# Nanobody design against a Brevibacillus DUF1934 domain-containing protein

Target sequence: MQNVTIQLVITHTADRQTERTELRYPGRAANRENGWYFSYTEQVEGIGEVGTILKIALSEVTLLRQGKLQMKQVFAKGKSSECHYVSPHGRFRMETYTRMLRIEREEERPAAIRTQYQLWLDGQYLGEYELDVRIDWE

Starting nanobody, numbered sequentially along the chain: QVQLVESGGGLVQAGGSLRLSCAASGSTRVIVIMGWYRQAPGKERELVAAILTVNDRTYYADSVKGRFTISRDNAKNTVYLQMNSLKPEDTAVYYCAAGGNLYYFDYWGQGTQVTVSS

Structure prediction before any mutation:
Amino acid sequence: MQNVTIQLVITHTADRQTERTELRYPGRAANRENGWYFSYTEQVEGIGEVGTILKIALSEVTLLRQGKLQMKQVFAKGKSSECHYVSPHGRFRMETYTRMLRIEREEERPAAIRTQYQLWLDGQYLGEYELDVRIDWE
Amino acid sequence: QVQLVESGGGLVQAGGSLRLSCAASGSTRVIVIMGWYRQAPGKERELVAAILTVNDRTYYADSVKGRFTISRDNAKNTVYLQMNSLKPEDTAVYYCAAGGNLYYFDYWGQGTQVTVSS
């Protein structure tokens, strides 16, 4: 396994207003038969440490959180995915529809992801989202 | 940008009640969740209650269920925390928080002190 730095930017747009969340974590990378796996620990205010796996396959990206926050988002162009988002304070059904997914590779290793998606919570539309991930190989 | 301003904290006897208010201003259309956190001295900040702006679904910490009620006034972009049957262990700084995603609260108020005497 190899050390990396993982930078994430989440952009949310609703009613022409925009919010941006920027995150940066040290992580570890592993190549497996089905793609590259990146593991890191998130610090979530008020909840604490959350173990996270980002899987990058050929045309699909999976974001998995485990522990005090539990969720699984699958991004694949033109596809919907559904999960139960579970937190210490509640559970709800989350749906993700992927409008666009681009995976950039350098020297056969993932370097960046951009995905644009729509999100629903318990059937209520939350708006347009973009996830940008940059992987800094050390 | 979103600004959050809390009010309503103070000193109260055990068994008493307080109502906290949090007014949001700025880019409030991106907010999908609002909540109240608290932090007692020497402890980590913890989520007390949360409310979804799209359907008013609410969430409570086990320690406050049945005693605290979160609500909001959509027209005024204001969220409330009604705190009943207060206990000394509820003593903390209470923070209003808001976020545009379900995982991170990017906007925080300054905090308001609640002190419950025995």

All structures and outcomes here were computed predictions, not experimental measurements.

## 1. Positions 53 and 103

With valine in place of Thr53 and isoleucine in place of Tyr103, predicted binding improved over the starting design. Position 53, in CDR2, had no steady target contact in either form. In CDR3, Tyr103 had rested against the target's Arg65, Met71 and Tyr85; isoleucine exchanged Met71 for Val44 and Leu69, while framework Arg45 lost its packing against target Glu45.

A branched hydrocarbon plausibly suited this largely nonpolar patch, though the variant did not separate the changes. Both were carried forward as the new baseline.

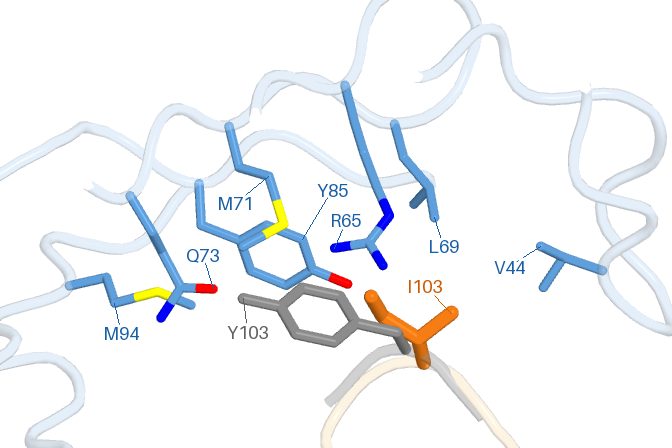
Isoleucine in place of Tyr103 near target Val44, Arg65, Leu69 and Tyr85, with the old side chain gray, the new one orange and target residues blue. Each close-up shows one of several predicted models, with close polar atoms joined by dashes; a bond that most other predictions lack is treated as absent in the text.

## 2. Position 57

Should valine stand in place of Arg57, the prediction ran, recognition of the target would deteriorate. This CDR2 arginine had formed a salt bridge with target Asp122, hydrogen-bonded to the backbone of Arg91 and lain against Phe92. Valine only grazed Phe92. Short and uncharged, it could replace neither polar interaction, which probably explained the decline. The baseline kept arginine.

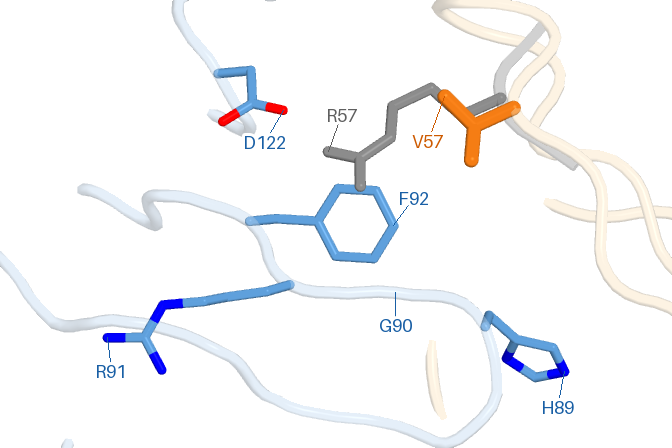
Valine in place of Arg57, with target Arg91, Phe92 and Asp122.

## 3. Position 106

The binder was given leucine in place of Asp106, with essentially no net effect on predicted binding. The CDR3 aspartate had hydrogen-bonded to target Thr21 but sat close to the like charge of Glu19. Leucine touched both without bonding to either, and the binder's Asn101 also lost its hydrogen bond to Thr21. Relief from repulsion may have offset the lost bonds. The change was not kept.

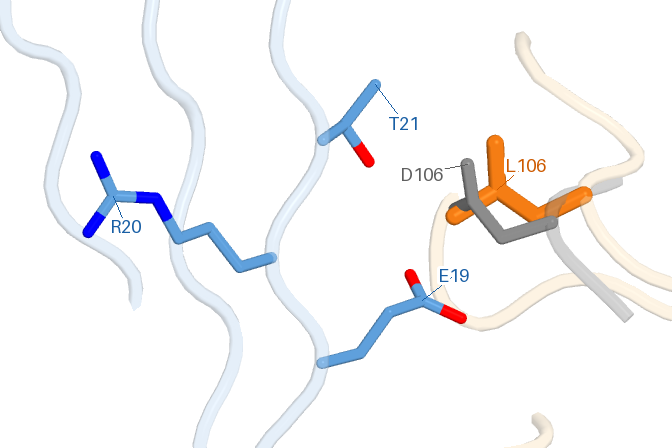
Leucine in place of Asp106, with target Glu19 and Thr21.

## 4. Positions 27 and 107

In the presence of arginine in place of Ser27 and tryptophan in place of Tyr107, modelled binding appeared diminished. In CDR1, arginine retained serine's contact with target Gln17 and added a backbone hydrogen bond at Thr18 and a salt bridge to Glu19. In CDR3, tryptophan still touched Glu19 but lacked tyrosine's hydrogen bond to it.

The contacts did not readily explain the decline, especially as the binder's Asp106 also no longer sat close to Glu19. Neither change was retained.

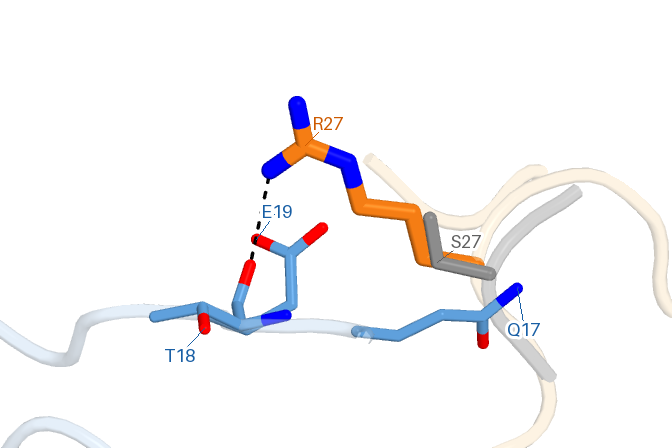
Arginine in place of Ser27, with target Gln17, Thr18 and Glu19.

## 5. Positions 59 and 102

Leucine in place of Tyr59 and glycine in place of Leu102 yielded a binder predicted to grip the target far less firmly than the baseline. Position 59, in CDR2, shifted from target Pro88 and His89 to His89 and Gly90. In CDR3, Leu102 had nestled among target Tyr85, Leu121 and Leu126, whereas glycine merely brushed Tyr129. Neighboring Ile103 also lost target Val44 and Arg65.

Emptying a hydrophobic site and loosening the loop seemed the likeliest cause, although the glycine was not tested alone. The baseline stood.

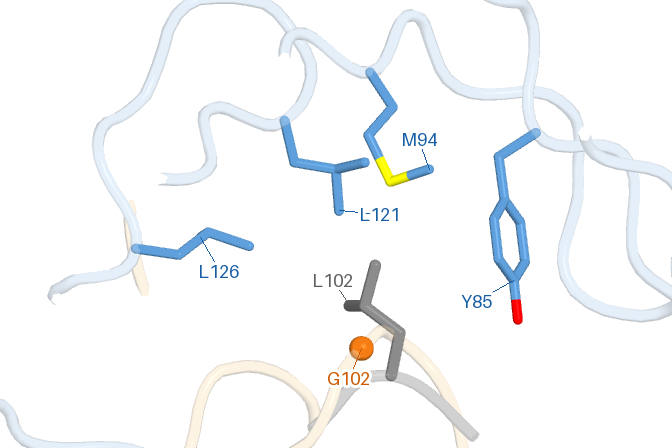
Glycine in place of Leu102, with target Tyr85, Leu121 and Leu126.

## 6. Positions 30 and 57

Against the target, the variant with isoleucine in place of Val30 and tyrosine in place of Arg57 was predicted to perform worse than the baseline. In CDR1, isoleucine reproduced valine's backbone hydrogen bond with target His12 and its contacts along Gln17, Thr18 and Glu19. Tyrosine lay against target His89, Gly90 and Phe92 but gave up the bonds to Asp122 and the Arg91 backbone.

Read alongside variant 2, this suggested that aromatic packing could not replace arginine's polar interactions. Both changes were dropped.

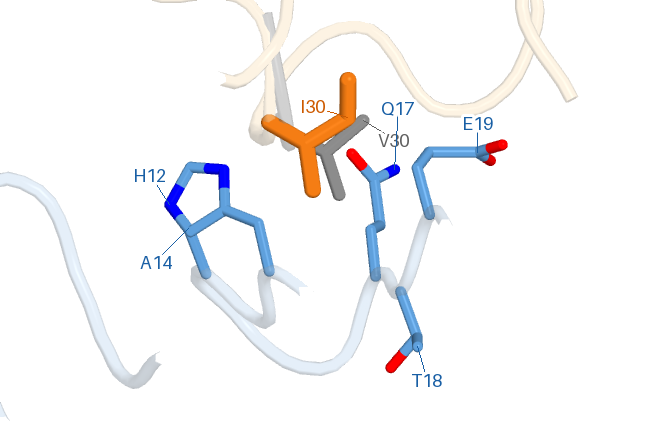
Isoleucine in place of Val30, with target His12, Gln17, Thr18 and Glu19.

## 7. Positions 104 and 107

With arginine in place of Tyr104 and glutamine in place of Tyr107, predicted binding held about steady. Tyr104, in CDR3, had covered target Ile10, Thr21 and Leu23 and hydrogen-bonded to Glu42 and Arg65. Arginine lay along Leu23 and Val44, formed a salt bridge with Glu42 and bonded to Tyr25 and the Gln43 backbone. Glutamine lost Tyr107's hold on target Glu19 and found no steady partner.

Arginine's long stem and polar tip may have substituted for tyrosine, or a gain there may have masked a loss at 107. The baseline was unchanged.

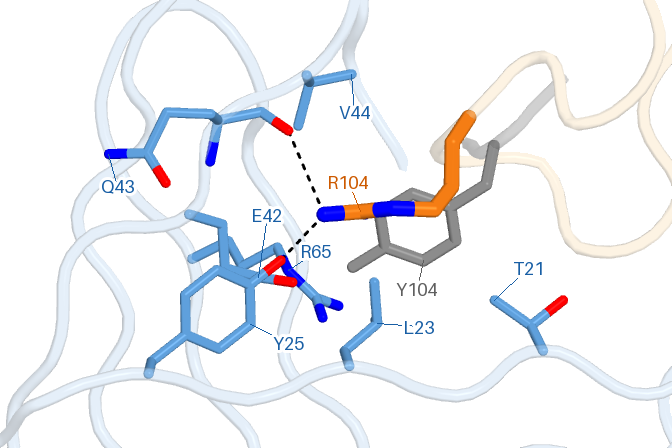
Arginine in place of Tyr104, with target Leu23, Tyr25, Glu42 and Val44.

## 8. Positions 52 and 106

Were proline put in place of both Leu52 and Asp106, recognition of the target was expected to deteriorate. In CDR2, Pro52 still touched target Phe92, as leucine had. Pro106 touched Glu19 but lost all of aspartate's contact with Thr21, and the binder's Leu102 slipped off target Leu126. Proline restricts the backbone and lacks an amide hydrogen, so either change might have distorted its loop. Neither was kept.

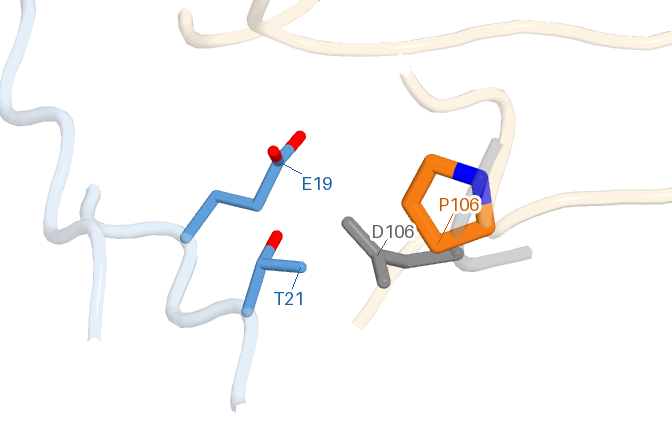
Proline in place of Asp106, with target Glu19 and Thr21.

## 9. Positions 57 and 103

The binder received serine in place of Arg57 and tyrosine in place of Ile103, and what followed for predicted binding was impairment. Serine touched target Phe92 but made neither the Asp122 salt bridge nor the Arg91 backbone bond. The restored tyrosine traded target Val44 for Met71 while keeping Arg65, Leu69 and Tyr85.

Removing Arg57 had already been unfavorable by itself, so this variant could not settle whether isoleucine beat tyrosine at 103. The baseline remained.

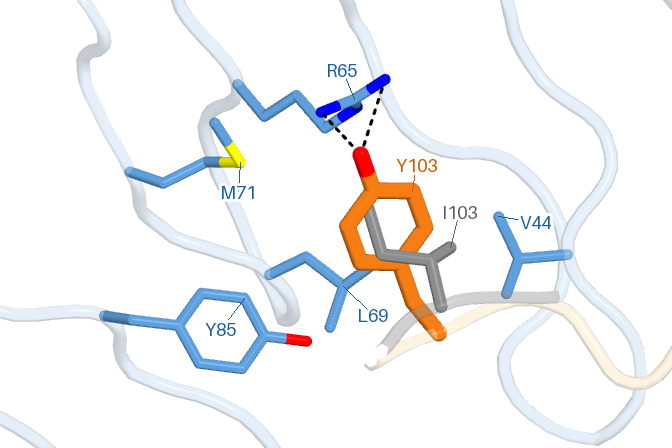
Tyrosine in place of Ile103, with target Val44, Arg65, Leu69, Met71 and Tyr85.

## 10. Position 28

In the presence of isoleucine in place of Thr28, computed binding appeared largely unaffected. This CDR1 position held target Gln17 through a backbone hydrogen bond both before and after. The side chain apparently mattered little because the main chain made the contact. Threonine stayed in the baseline.

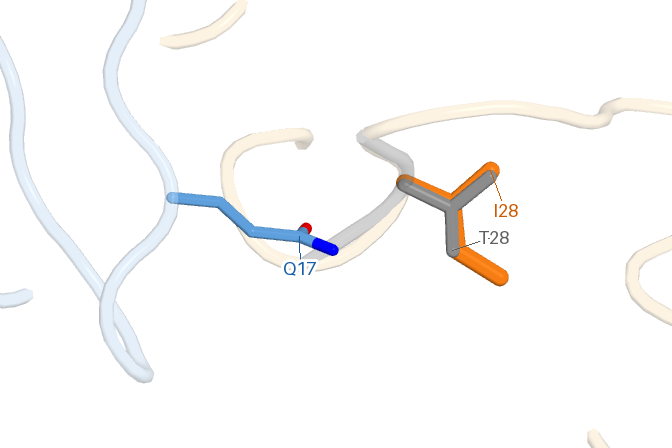
Isoleucine in place of Thr28, with target Gln17.

## 11. Position 26

Phenylalanine in place of Gly26 yielded a binder expected to hold the target less firmly than the baseline. Glycine, at the start of CDR1, had only skimmed target Gln17, and phenylalanine made no steady contact. Further along the loop, however, Thr28 and Arg29 lost their backbone hydrogen bonds with Gln17.

Glycine can adopt backbone angles that other residues resist, so it may have let CDR1 align with the target strand. The change was discarded.

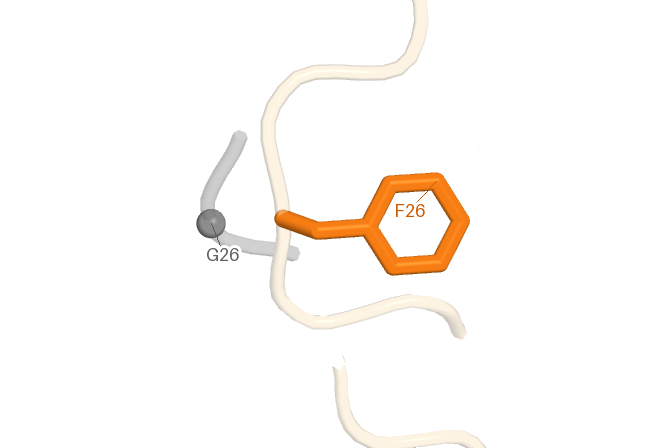
Phenylalanine in place of Gly26, with no target residue near enough to be drawn.

## 12. Positions 103 and 104

The variant with leucine in place of Ile103 and serine in place of Tyr104 fared worse than the baseline in the prediction. Leucine kept target Arg65 but lost Val44, Leu69 and Tyr85. Serine scarcely reached target Val44, giving up tyrosine's coverage of Ile10, Thr21 and Leu23 and its bonds to Glu42 and Arg65.

Both CDR3 positions shed contacts, so the different branching of leucine and the small size of serine could each have contributed. Neither went forward.

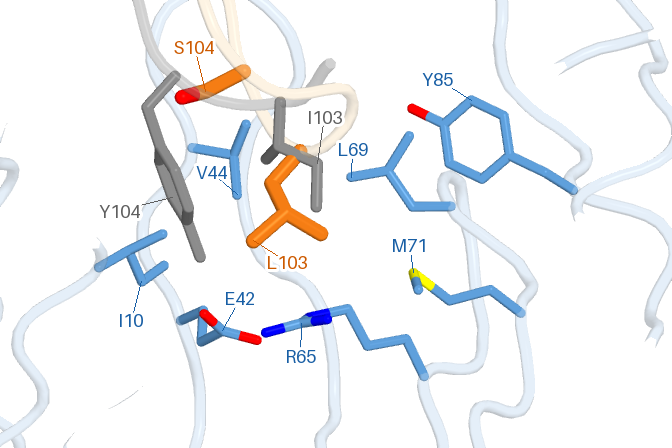
Leucine in place of Ile103 and serine in place of Tyr104, with target Ile10, Glu42, Val44, Arg65, Leu69 and Tyr85.

## 13. Positions 27 and 30

With tyrosine in place of Ser27 and glutamine in place of Val30, predicted binding weakened sharply. Tyrosine touched target Gln17 as serine had. Glutamine kept the backbone bond with target His12 and the contact with Glu19, but lost Gln17 and Thr18. As in variant 11, the binder's Thr28 and Arg29 lost their backbone bonds with Gln17.

Either larger side chain could have pulled CDR1 out of alignment with that strand. The baseline was retained.

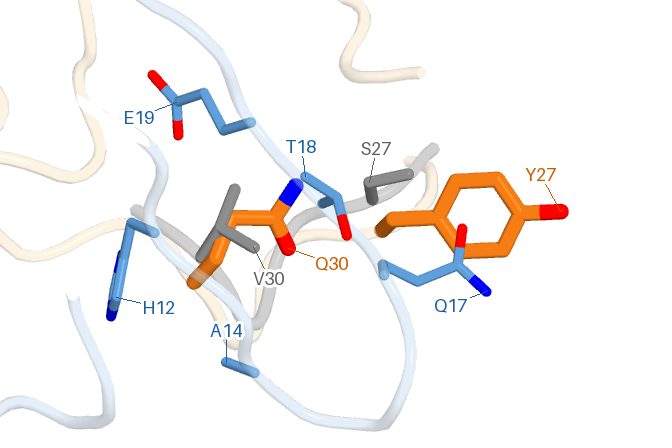
Glutamine in place of Val30 and tyrosine in place of Ser27, with target His12, Gln17, Thr18 and Glu19.

## 14. Position 29

Should tyrosine stand in place of Arg29, the model indicated, recognition of the target would deteriorate greatly. Tyrosine preserved this CDR1 position's contacts with target Asp15 and Gln17, including the backbone hydrogen bond, but could not form arginine's salt bridge with Asp15. With the other local contacts intact, the missing charge pair was the most likely cause. Arginine was kept.

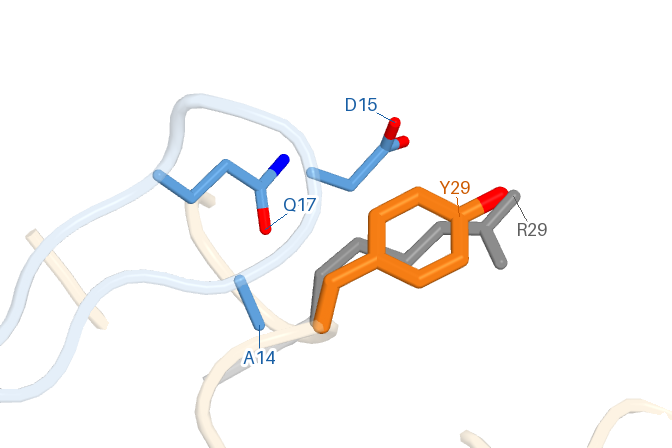
Tyrosine in place of Arg29, with target Asp15 and Gln17.

## 15. Position 106

The binder was given asparagine in place of Asp106, and what followed for predicted binding was enhancement. Asparagine kept the hydrogen bond to target Thr21 and added one to Glu19, which aspartate had faced with a like charge. Elsewhere, framework Arg45 regained its packing against target Glu45, and Tyr104 exchanged its bond to target Arg65 for one to Tyr25.

Leucine had also removed the charge, without benefit. The advantage therefore probably came from a neutral amide that could also donate hydrogen bonds. This variant became the baseline.

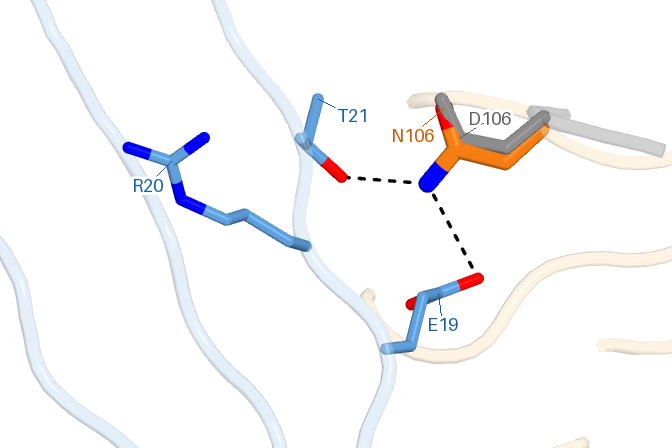
Asparagine in place of Asp106, with target Glu19 and Thr21.

## 16. Positions 59 and 105

In the presence of serine in place of Tyr59 and leucine in place of Phe105, modelled binding appeared enhanced. Tyr59 had leaned on target Pro88 and His89; serine still touched His89 and hydrogen-bonded to its backbone. In CDR3, leucine contacted His89 as phenylalanine had. Framework Tyr37 switched its hydrogen bond from the target's Glu45 backbone to His89, and framework Leu47 reached Pro88.

Smaller side chains may have let this target loop settle against the framework, though neither change could be credited alone. Both entered the baseline.

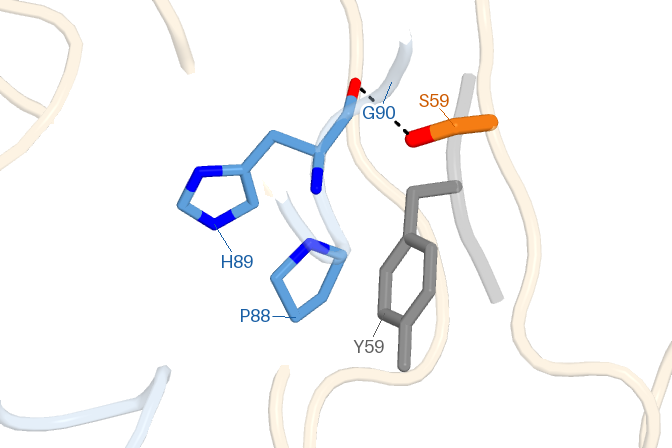
Serine in place of Tyr59, with target Pro88, His89 and Gly90.

## 17. Position 106

Histidine in place of Asn106 yielded a binder predicted to grip the target less firmly than the baseline. Histidine still touched target Glu19 but lost asparagine's hydrogen bonds to Glu19 and Thr21. Although polar, the bulkier ring apparently could not place its nitrogens where the amide had bonded. Asparagine remained.

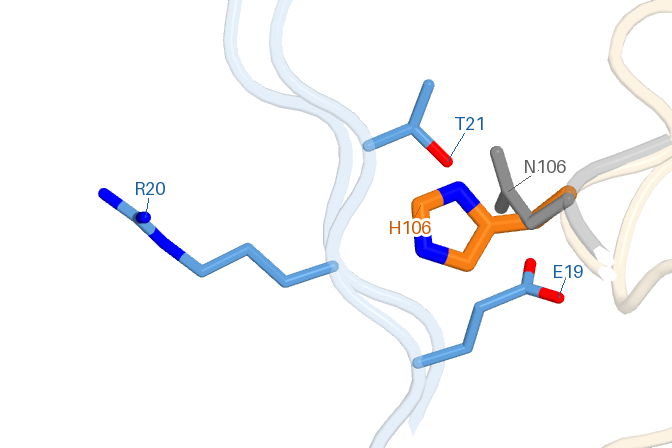
Histidine in place of Asn106, with target Glu19 and Thr21.

## 18. Positions 102 and 104

Against the target, the variant with isoleucine in place of Leu102 and valine in place of Tyr104 was predicted to do worse than the baseline. Isoleucine kept the backbone hydrogen bond with target Tyr85 and the packing against Tyr85 and Leu121, but lost Leu126. Valine touched only target Thr21, forfeiting Ile10, Leu23, Val44 and the bonds to Glu42 and Arg65.

The greater loss of contact was at 104, echoing variant 12, but the changes were not separated. Neither was adopted.

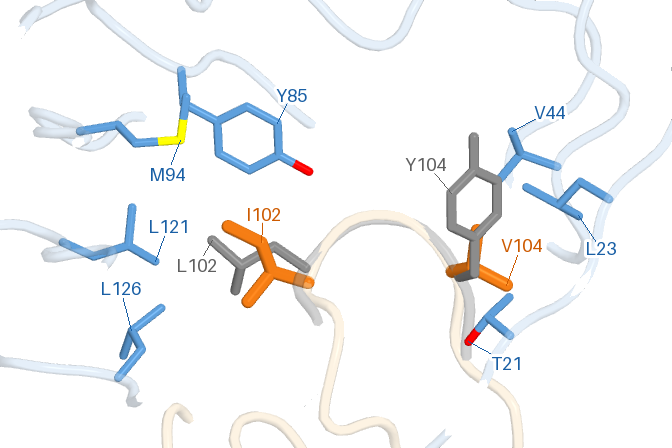
Valine in place of Tyr104 and isoleucine in place of Leu102, with target Thr21, Leu23, Val44, Tyr85, Leu121 and Leu126.

## The best design

Variant 16 was the best overall, carrying Val53, Ser59, Ile103, Leu105 and Asn106. It was predicted to bind far better than the starting design, and its interface was modelled with confidence.

Final sequence: QVQLVESGGGLVQAGGSLRLSCAASGSTRVIVIMGWYRQAPGKERELVAAILVVNDRTSYADSVKGRFTISRDNAKNTVYLQMNSLKPEDTAVYYCAAGGNLIYLNYWGQGTQVTVSS

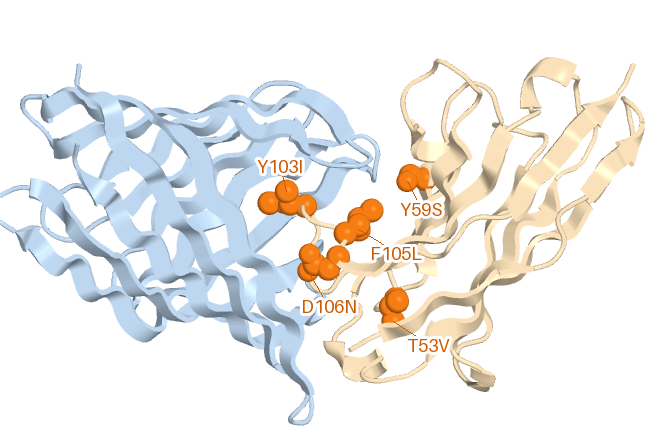
The whole final complex, with the target pale blue, the binder pale orange and side chains that differ from the start as orange spheres.

## What this target wants from a binder

The predictions favored arginines at binder positions 29 and 57, paired with target Asp15 and Asp122. They also favored a CDR1 whose backbone stayed bonded to target His12 and Gln17, with glycine at 26 and compact residues at 27 and 30. Position 28 tolerated isoleucine.

In CDR3, the favored arrangement put leucine at 102 among target Tyr85, Leu121 and Leu126, and isoleucine at 103 beside Arg65 and Leu69. Position 104 appeared to need a long side chain with a polar tip, tyrosine or possibly arginine, reaching target Leu23 and Glu42. At 106, asparagine best suited target Glu19 and Thr21. Around target His89, the predictions preferred serine at 59 together with leucine at 105.

They argued against removing either of those arginines, adding bulk at 26, or placing an acid or histidine at 106. Paired changes also cautioned against shrinking 102 or 104 and against prolines at 52 and 106.